# Reading a Minibinder Against a Bacterial DUF4065 Protein, One Mutation at a Time

The target is a DUF4065 domain-containing protein from Bacteria, and the binder is a 76-residue minibinder.

Target sequence: MENIMQVSAYIYNRYKAEFGQRIDEMKLHKLLYLAQRESFIQNDKPLFNATFYGWKYGPILKEIHGAYQNDSFAAAIPKEIIARLVPIIDKVFSDYAEKSSWSLSRLTHGEISWKNSRVGVPQAANSDNAIKTEDIRQDAIRVRERREMLNQYGLL

Starting binder sequence: MEKVELTEEEKAKLEKLSGDDKNYIKAGLRLLQLAEMDPDDIKKLMTDEEFEEYEALGIFDQDFIDKIFLFIKQNQ

Backbone model:
């Protein structure tokens, strides 16, 4: 498993390099969630060991909130680590990096993992309920299988 | 070998999507295709009223989408 700060720094700095602007914090959290889900899609295992929480705007990593406020993403990442991240992060950027915040919110609010963390929580409230990593894995399986079916029918 | 059967309500939702066509596999595939799209792109393909109808049919409801997937897989 990779270090969450190195994964976050890679996404953060790559986004700035590709789009010419600092990534919005909420978007950073969503791309990190999608990277975790993508690791389950490609490799049947998590990319990193960190807990997402079911906030009303989507999955949130508390560790990254502090790092973002302090702009703590400048450290260089070894080439060996980047090479391990690229297969996952290339897919996440290709699919999601240009999507609007509204579209990413619709996507994450549809995830069974996020919905399960929201049980018993008023819609307008944030929640310190953890998103279960196994639920993220199950969402990844559903995504992979649906894409395979659509591809078999020539509809993807 | 679990059998997935659509309820009458679910069949009615799919028929509404496909008009009077009772080809539930074809209607279900259309639903899955829309569910994989960016919501902004979906809105560009249709009127606001059509988009509201698709929302009511459950294109963003992953439990329903999962059931439609299993139904199609079973009946291939």
């Amino acid at each position: 498993m990779e270090n969450i700060m190195q994964v976050s720094a890679y996404i953060y700095n790559r986004y700035k390099a590709e789009f010419g602007q600092r990534i919005d914090e909420m978007k950073l959290h969503k791309l990190l969630y999608l990277a975790q889900r993508e690791s389950f899609i490609q490799n049947d295992k998590p990319l990193f060991n960190a807990t997402f929480y079911g906030w009303k705007y989507g999955p949130i990593l508390k560790e990254i909130h502090g790092a973002y406020q302090n702009d703590s993403f400048a450290a260089a990442i070894p080439k060996e680590i980047i090479a391990r991240l690229v297969p996952i992060i290339d897919k996440v950027f290709s699919d999601y990096a240009e999507k609007s915040s509204w579209s990413l919110s619709r996507l994450t609010h549809g995830e069974i993992s996020w919905k399960n963390s929201r049980v018993g929580v008023p819609q307008a409230a944030n929640s310190d309920n953890a998103i279960k990593t196994e639920d993220i894995r199950q969402d990844a399986i559903r995504v992979r299988e649906r894409r395979e079916m659509l591809n078999q029918y020539g509809l993807l | 070998m679990e059998k997935v059967e659509l309820t009458e309500e679910e069949k009615a939702k799919l028929e509404k999507l496909s008009g009077d066509d009772k080809n539930y596999i074809k209607a279900g595939l259309r639903l899955l295709q829309l569910a994989e799209m960016d919501p902004d792109d979906i809105k560009k393909l249709m009127t606001d009223e059509e988009f509201e109808e698709y929302e009511a049919l459950g294109i963003f409801d992953q439990d329903f989408i999962d059931k439609i997937f299993l139904f199609i897989k079973q009946n291939q």

Every structure and every outcome below is computed, not measured; no experiment has yet checked any of these effects.

## 1. Q74E

Q: Would you expect Q74E, on helix 5 of the binder, to help it engage the target?

A: No, engagement is predicted to be unaffected, so the starting design remains the parent sequence, the best design so far and the one each new variant is built on. Q74 has no steady contact with the target, and neither does E74. The mutation swaps a neutral polar side chain for a negatively charged one, but with no target residue close by, the new charge probably has little to act on.

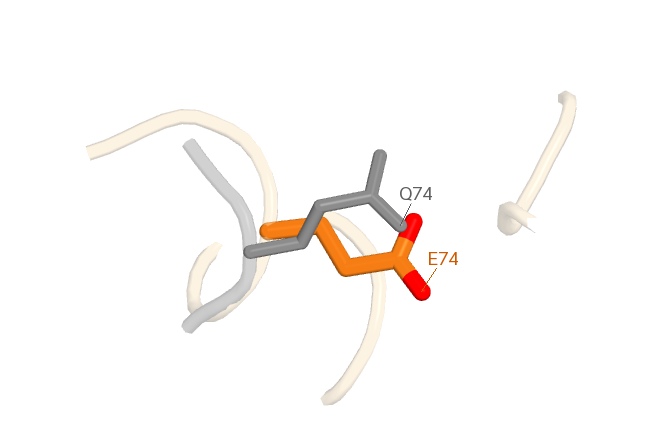
Close-up of Q74E, with the old side chain in gray and the new one in orange; no target residue (these are blue in the close-ups) is near enough to be drawn. Only one of the repeated predictions is pictured each time, with dashes for its possible hydrogen bonds; the text follows the consensus of the predictions, so the two can differ.

## 2. L32F

Q: Does L32F, on helix 2, reduce the binder's affinity for the target?

A: No, affinity is predicted to hold steady, and the parent sequence stays as it was. L32 rests against the target's L150. The larger, aromatic F32 reaches R146 and M149 as well. Elsewhere the changes are mixed: the binder's D66 gains a salt bridge with R146, while E36 loses its salt bridge with R147 and P39 loses contact with S103. Both side chains are hydrophobic, which may be why this spot accepts either.

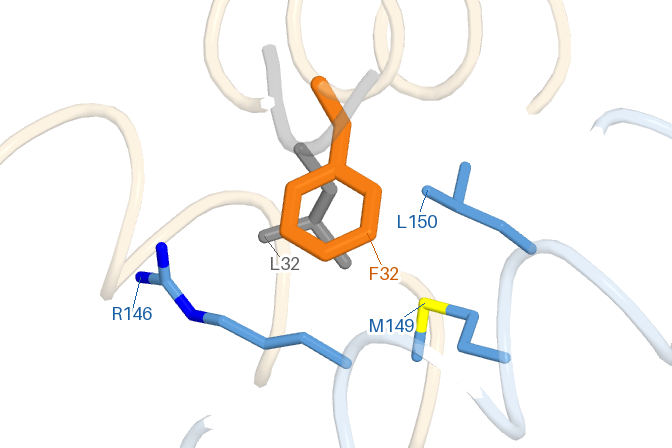
Close-up of L32F beside target residues R146, M149 and L150.

## 3. L29Q

Q: I'm curious whether L29Q, also on helix 2, leaves the target bound more firmly than the parent sequence does. What would you say?

A: No, less firmly, according to the model, so L29 is kept. In the parent sequence, L29 sits against M149, Y153 and L155 of the target, a largely hydrophobic group. The prediction doesn't settle on a reliable placement for the variant, so Q29's own contacts can't be read. A likely reason for the drop is that glutamine is polar and suits those neighbors less well than leucine.

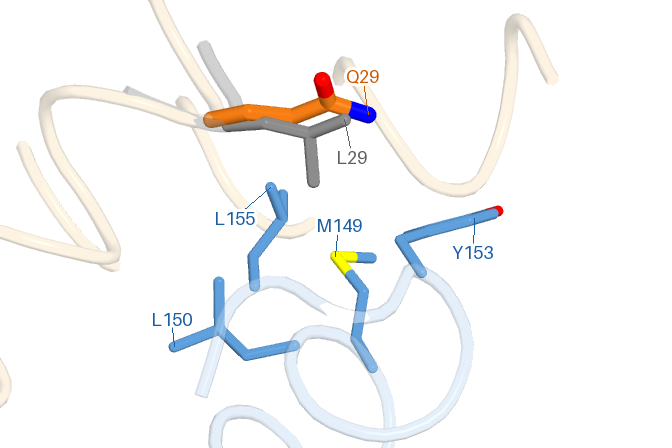
Close-up of L29Q beside target residues M149, L150, Y153 and L155.

## 4. L32R

Q: Will L32R let the binder engage the target more strongly?

A: No, much less strongly, by prediction, and the parent sequence keeps L32. This is the position where phenylalanine was tried earlier. Leucine touches L150 there; for arginine, the model gives no interface it trusts. The mutation puts a positive charge where a hydrophobic side chain sat, close to the target's own R146, so poor company for the charge is a reasonable inference.

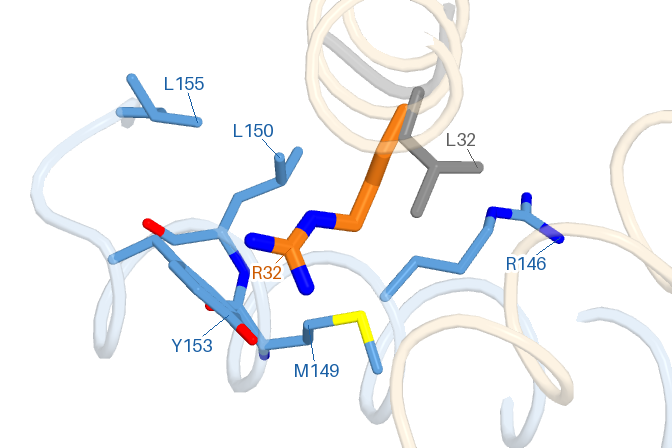
Close-up of L32R, laid onto the earlier design's pose, beside target residues R146, M149, L150, Y153 and L155.

## 5. F51K

Q: Determine whether binding rises after F51K, a mutation on helix 4.

A: No, it is predicted to fall sharply, and F51 stays. In the parent sequence, F51 lies against the target's W102, one aromatic side chain beside another. Lysine is charged and has no ring, and with it the model loses confidence in how the two proteins meet. The loss of aromatic, hydrophobic character is the likeliest explanation.

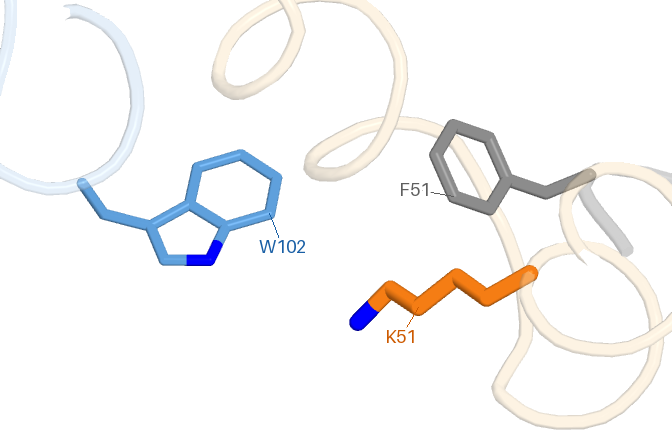
Close-up of F51K beside target residue W102.

## 6. D40K

Q: Can the D40K variant, changed on helix 3, out-bind the parent sequence?

A: No, it is expected to fall short, so D40 is kept. D40 hydrogen-bonds to S100 and S103 of the target and also touches W102. K40 has none of these contacts and comes only marginally near E98. Other binder residues shift too: D38 loses its hydrogen bond to S103, and E36 its salt bridge with R147, though D66 gains one with R146. Losing the aspartate's hydrogen bonds probably accounts for at least part of the decline.

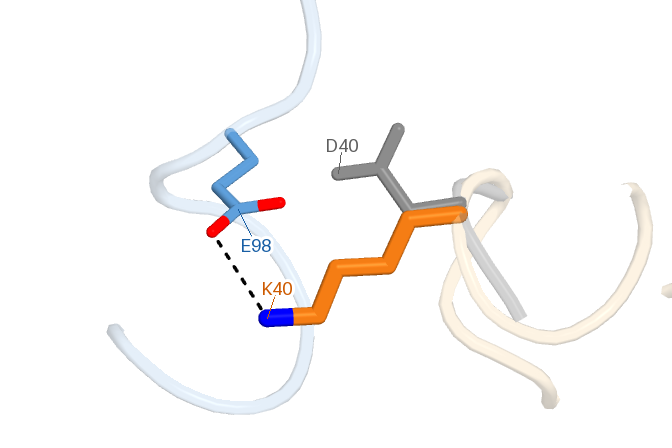
Close-up of D40K, with the old binder laid onto the new pose, beside target residue E98.

## 7. I65V

Q: Would you expect I65V, on helix 5, to help the binder engage the target?

A: No, engagement is predicted to be unaffected, and the parent sequence is unchanged. I65 leans on the target's R146, and V65 does the same. D66, next door on the binder, gains a salt bridge with R146, but the prediction shows no overall benefit. Valine is only slightly smaller than isoleucine and just as hydrophobic, which fits the flat result.

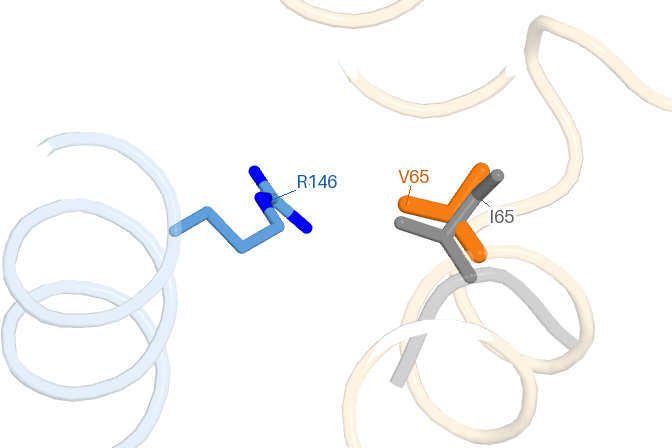
Close-up of I65V beside target residue R146.

## 8. L29K

Q: Does L29K reduce the binder's affinity for the target?

A: Yes, affinity is predicted to decrease, and L29 stays in place. Here the model does show the new side chain: K29 still touches Y153 and L155 but no longer M149. The binder's P39 picks up a contact with L107, which evidently doesn't make up the difference. Glutamine at this position also lowers the prediction, so the shared problem seems to be the loss of a hydrophobic side chain, not charge alone.

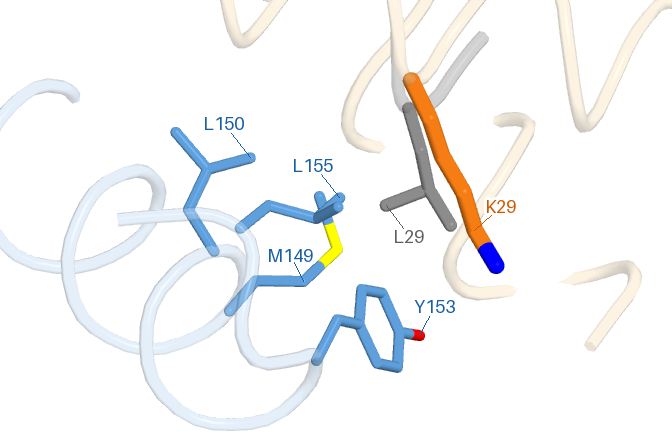
Close-up of L29K beside target residues M149, L150, Y153 and L155.

## 9. K43F

Q: I'd appreciate your insight: does K43F, on helix 3, leave the target bound more firmly than the parent sequence does?

A: No, far less firmly, the model predicts, so K43 is retained. K43 lies against W102 of the target. An aromatic side chain might look like a natural partner for a tryptophan, yet the variant has no dependable predicted pose. Without one, the contacts can't say why phenylalanine fails here.

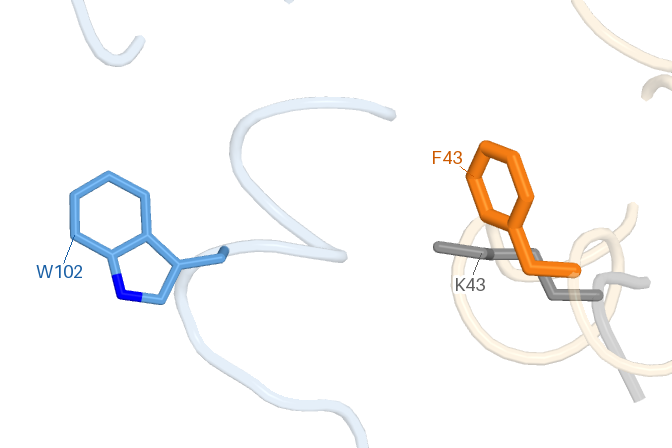
Close-up of K43F beside target residue W102.

## 10. Q62N

Q: Will Q62N, on helix 5, let the binder engage the target more strongly?

A: Yes, more strongly, by prediction, and the variant becomes the new parent sequence. Q62 touches G110 and I112 and hydrogen-bonds to R146. N62 keeps the contacts with G110 and I112 but trades the R146 bond for hydrogen bonds to E111 and to the backbone of G110. Asparagine has the same amide group on a shorter side chain, and that length may suit this stretch of the target better.

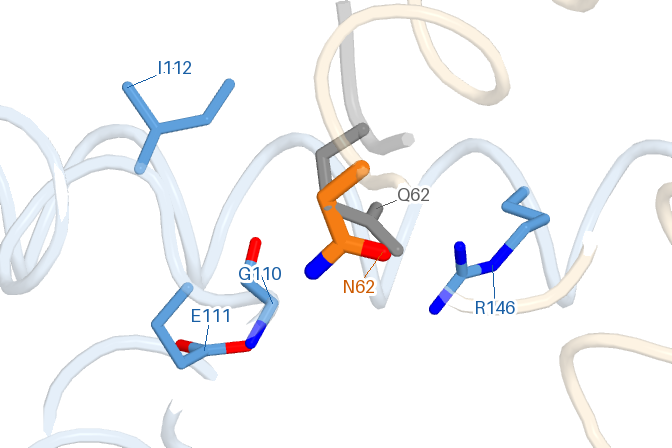
Close-up of Q62N beside target residues G110, E111, I112 and R146.

## 11. F51Y

Q: Determine whether binding rises after F51Y.

A: No, it is predicted to stay flat, and the parent sequence, now carrying N62, keeps F51. Y51 loses steady contact with W102. Around it, L32 lets go of L150 and E36 of R147, while the backbones of L32, A35 and E36 gain hydrogen bonds to R146, R106 and K99 respectively. Lysine at this position is predicted to be very costly; tyrosine, which keeps the aromatic ring, is not. Aromatic character may therefore matter more here than the W102 contact itself.

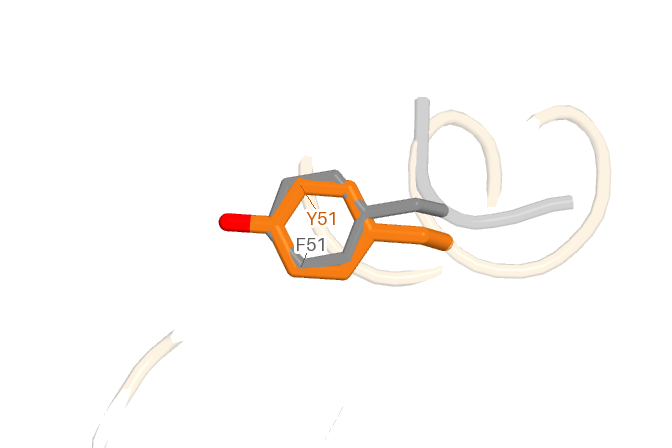
Close-up of F51Y, with the old binder laid onto the new pose; no target residue is near enough to be drawn.

## 12. D38T

Q: Can the D38T variant, changed in the loop just before helix 3, out-bind the parent sequence?

A: Yes, the model predicts that it can, and D38T joins Q62N in the new parent sequence. D38 forms a salt bridge with the target's K99 and a hydrogen bond to S103. T38 gives up both, keeps touching K99 and adds Y96. Nearby, L32 gains M149 and D40 gains a hydrogen bond to the backbone of S100, while D40 and F51 lose W102. Threonine is uncharged and carries a methyl group, which may sit more comfortably beside Y96.

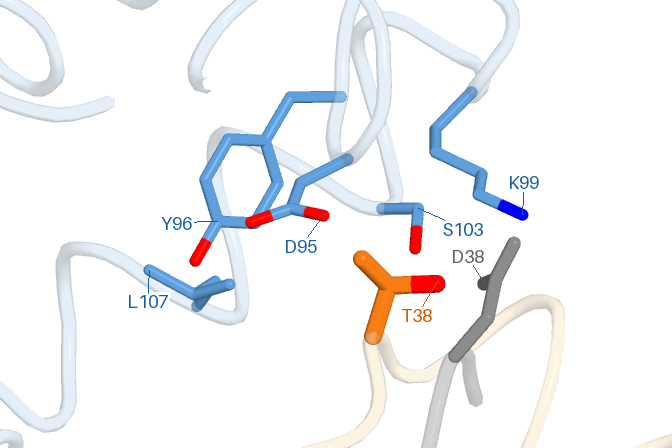
Close-up of D38T beside target residues D95, Y96, K99, S103 and L107.

## 13. L32K

Q: Would you expect L32K to help the binder engage the target?

A: No, it is predicted to hinder engagement severely, so L32 remains. In the current parent sequence, L32 touches R146, M149 and L150. With lysine, the model again offers no trustworthy pose. Arginine gives the same picture at this position, whereas phenylalanine is tolerated, so a positively charged side chain seems to be a poor fit where a hydrophobic one is accepted.

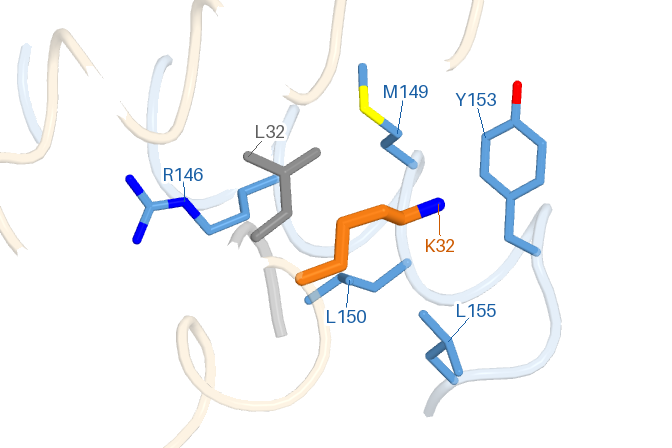
Close-up of L32K beside target residues R146, M149, L150, Y153 and L155.

## 14. A35S

Q: Does A35S, on helix 2, reduce the binder's affinity for the target?

A: No, affinity is predicted to increase, and S35 is carried forward alongside T38 and N62. The side chain itself offers little explanation: A35 makes only marginal contact with R146, and so does S35. Elsewhere, T38 and P39 gain contact with L107, and P39 with R106, while L32 loses M149 and Q33 loses L150 and L155. These mixed shifts don't clearly account for the gain.

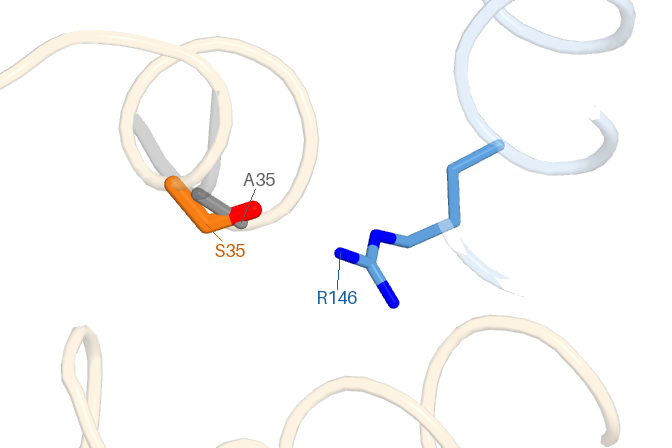
Close-up of A35S beside target residue R146.

## 15. T38D

Q: I'm curious whether T38D leaves the target bound more firmly than the parent sequence does. Any thoughts?

A: No, far less firmly, by prediction, so T38 stays. This mutation restores the aspartate of the starting design, now alongside S35 and N62. T38 touches Y96, K99 and L107. D38 keeps only K99 of these, though it adds hydrogen bonds to S103 and to the backbone of S100. P39 also loses S103 and R106. The comparison again favors threonine, perhaps because a charged side chain is less at home near Y96 and L107.

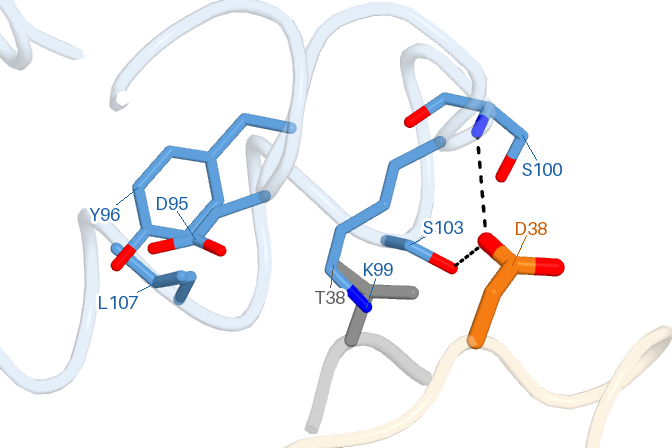
Close-up of T38D beside target residues D95, Y96, K99, S100, S103 and L107.

## 16. F69Y

Q: Will F69Y, on helix 5, let the binder engage the target more strongly?

A: No, about as strongly, the model predicts, and the parent sequence keeps F69. Both F69 and Y69 lie against E145, R146 and M149 of the target. Tyrosine preserves the aromatic ring and adds a hydroxyl, which appears to make little difference here.

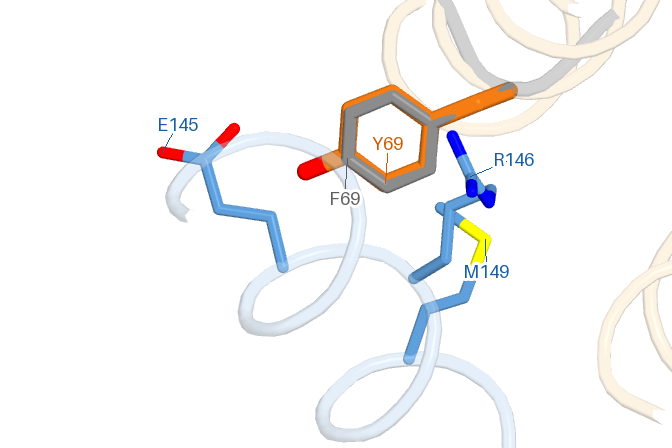
Close-up of F69Y beside target residues E145, R146 and M149.

## The best design

The best design carries D38T/A35S/Q62N, and its predicted binding is far better than that of the starting design.

Final binder sequence: MEKVELTEEEKAKLEKLSGDDKNYIKAGLRLLQLSEMTPDDIKKLMTDEEFEEYEALGIFDNDFIDKIFLFIKQNQ

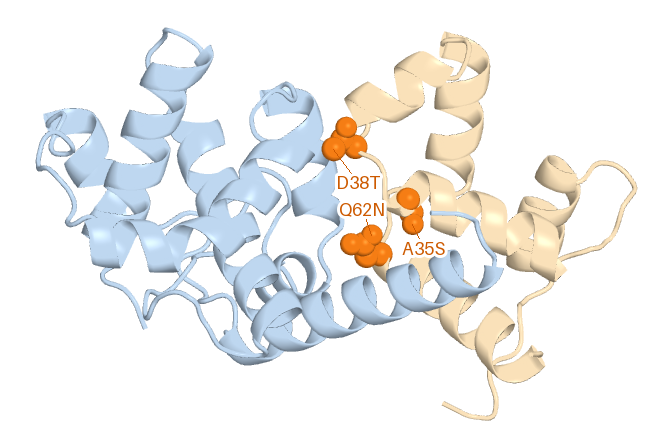
The whole final complex, with the target in pale blue, the binder in pale orange, and the side chains that differ from the start shown as orange spheres.

## What this target wants from a binder

The predictions favor hydrophobic side chains on helix 2 of the binder, facing the target's M149, L150, Y153 and L155. Position 29 does best with leucine; both glutamine and lysine weaken it. Position 32 accepts leucine or phenylalanine, but not arginine or lysine.

Around the target's W102, the binder needs more specific choices. Position 51 should be aromatic, with phenylalanine and tyrosine about equal and lysine much worse. Position 43 favors lysine over phenylalanine, for reasons the contacts don't reveal. Position 40 favors aspartate, which can hydrogen-bond with S100 and S103, over lysine.

At position 38, threonine beats aspartate in both directions tested, even though aspartate can form polar contacts. A salt bridge or an extra hydrogen bond is no guarantee of a better prediction. Position 62 favors asparagine, near G110 and E111, over glutamine. Serine is preferred to alanine at position 35, though the cause is unclear.

Some positions are forgiving: 65 takes isoleucine or valine, 69 takes phenylalanine or tyrosine, and 74, away from the target, takes glutamine or glutamate. Other modelled contacts, such as E36 with R146 and R147 or E55 with R106, were never varied, so their importance remains open. The clearest thing to avoid is placing lysine or arginine where the binder's hydrophobic side chains meet the target.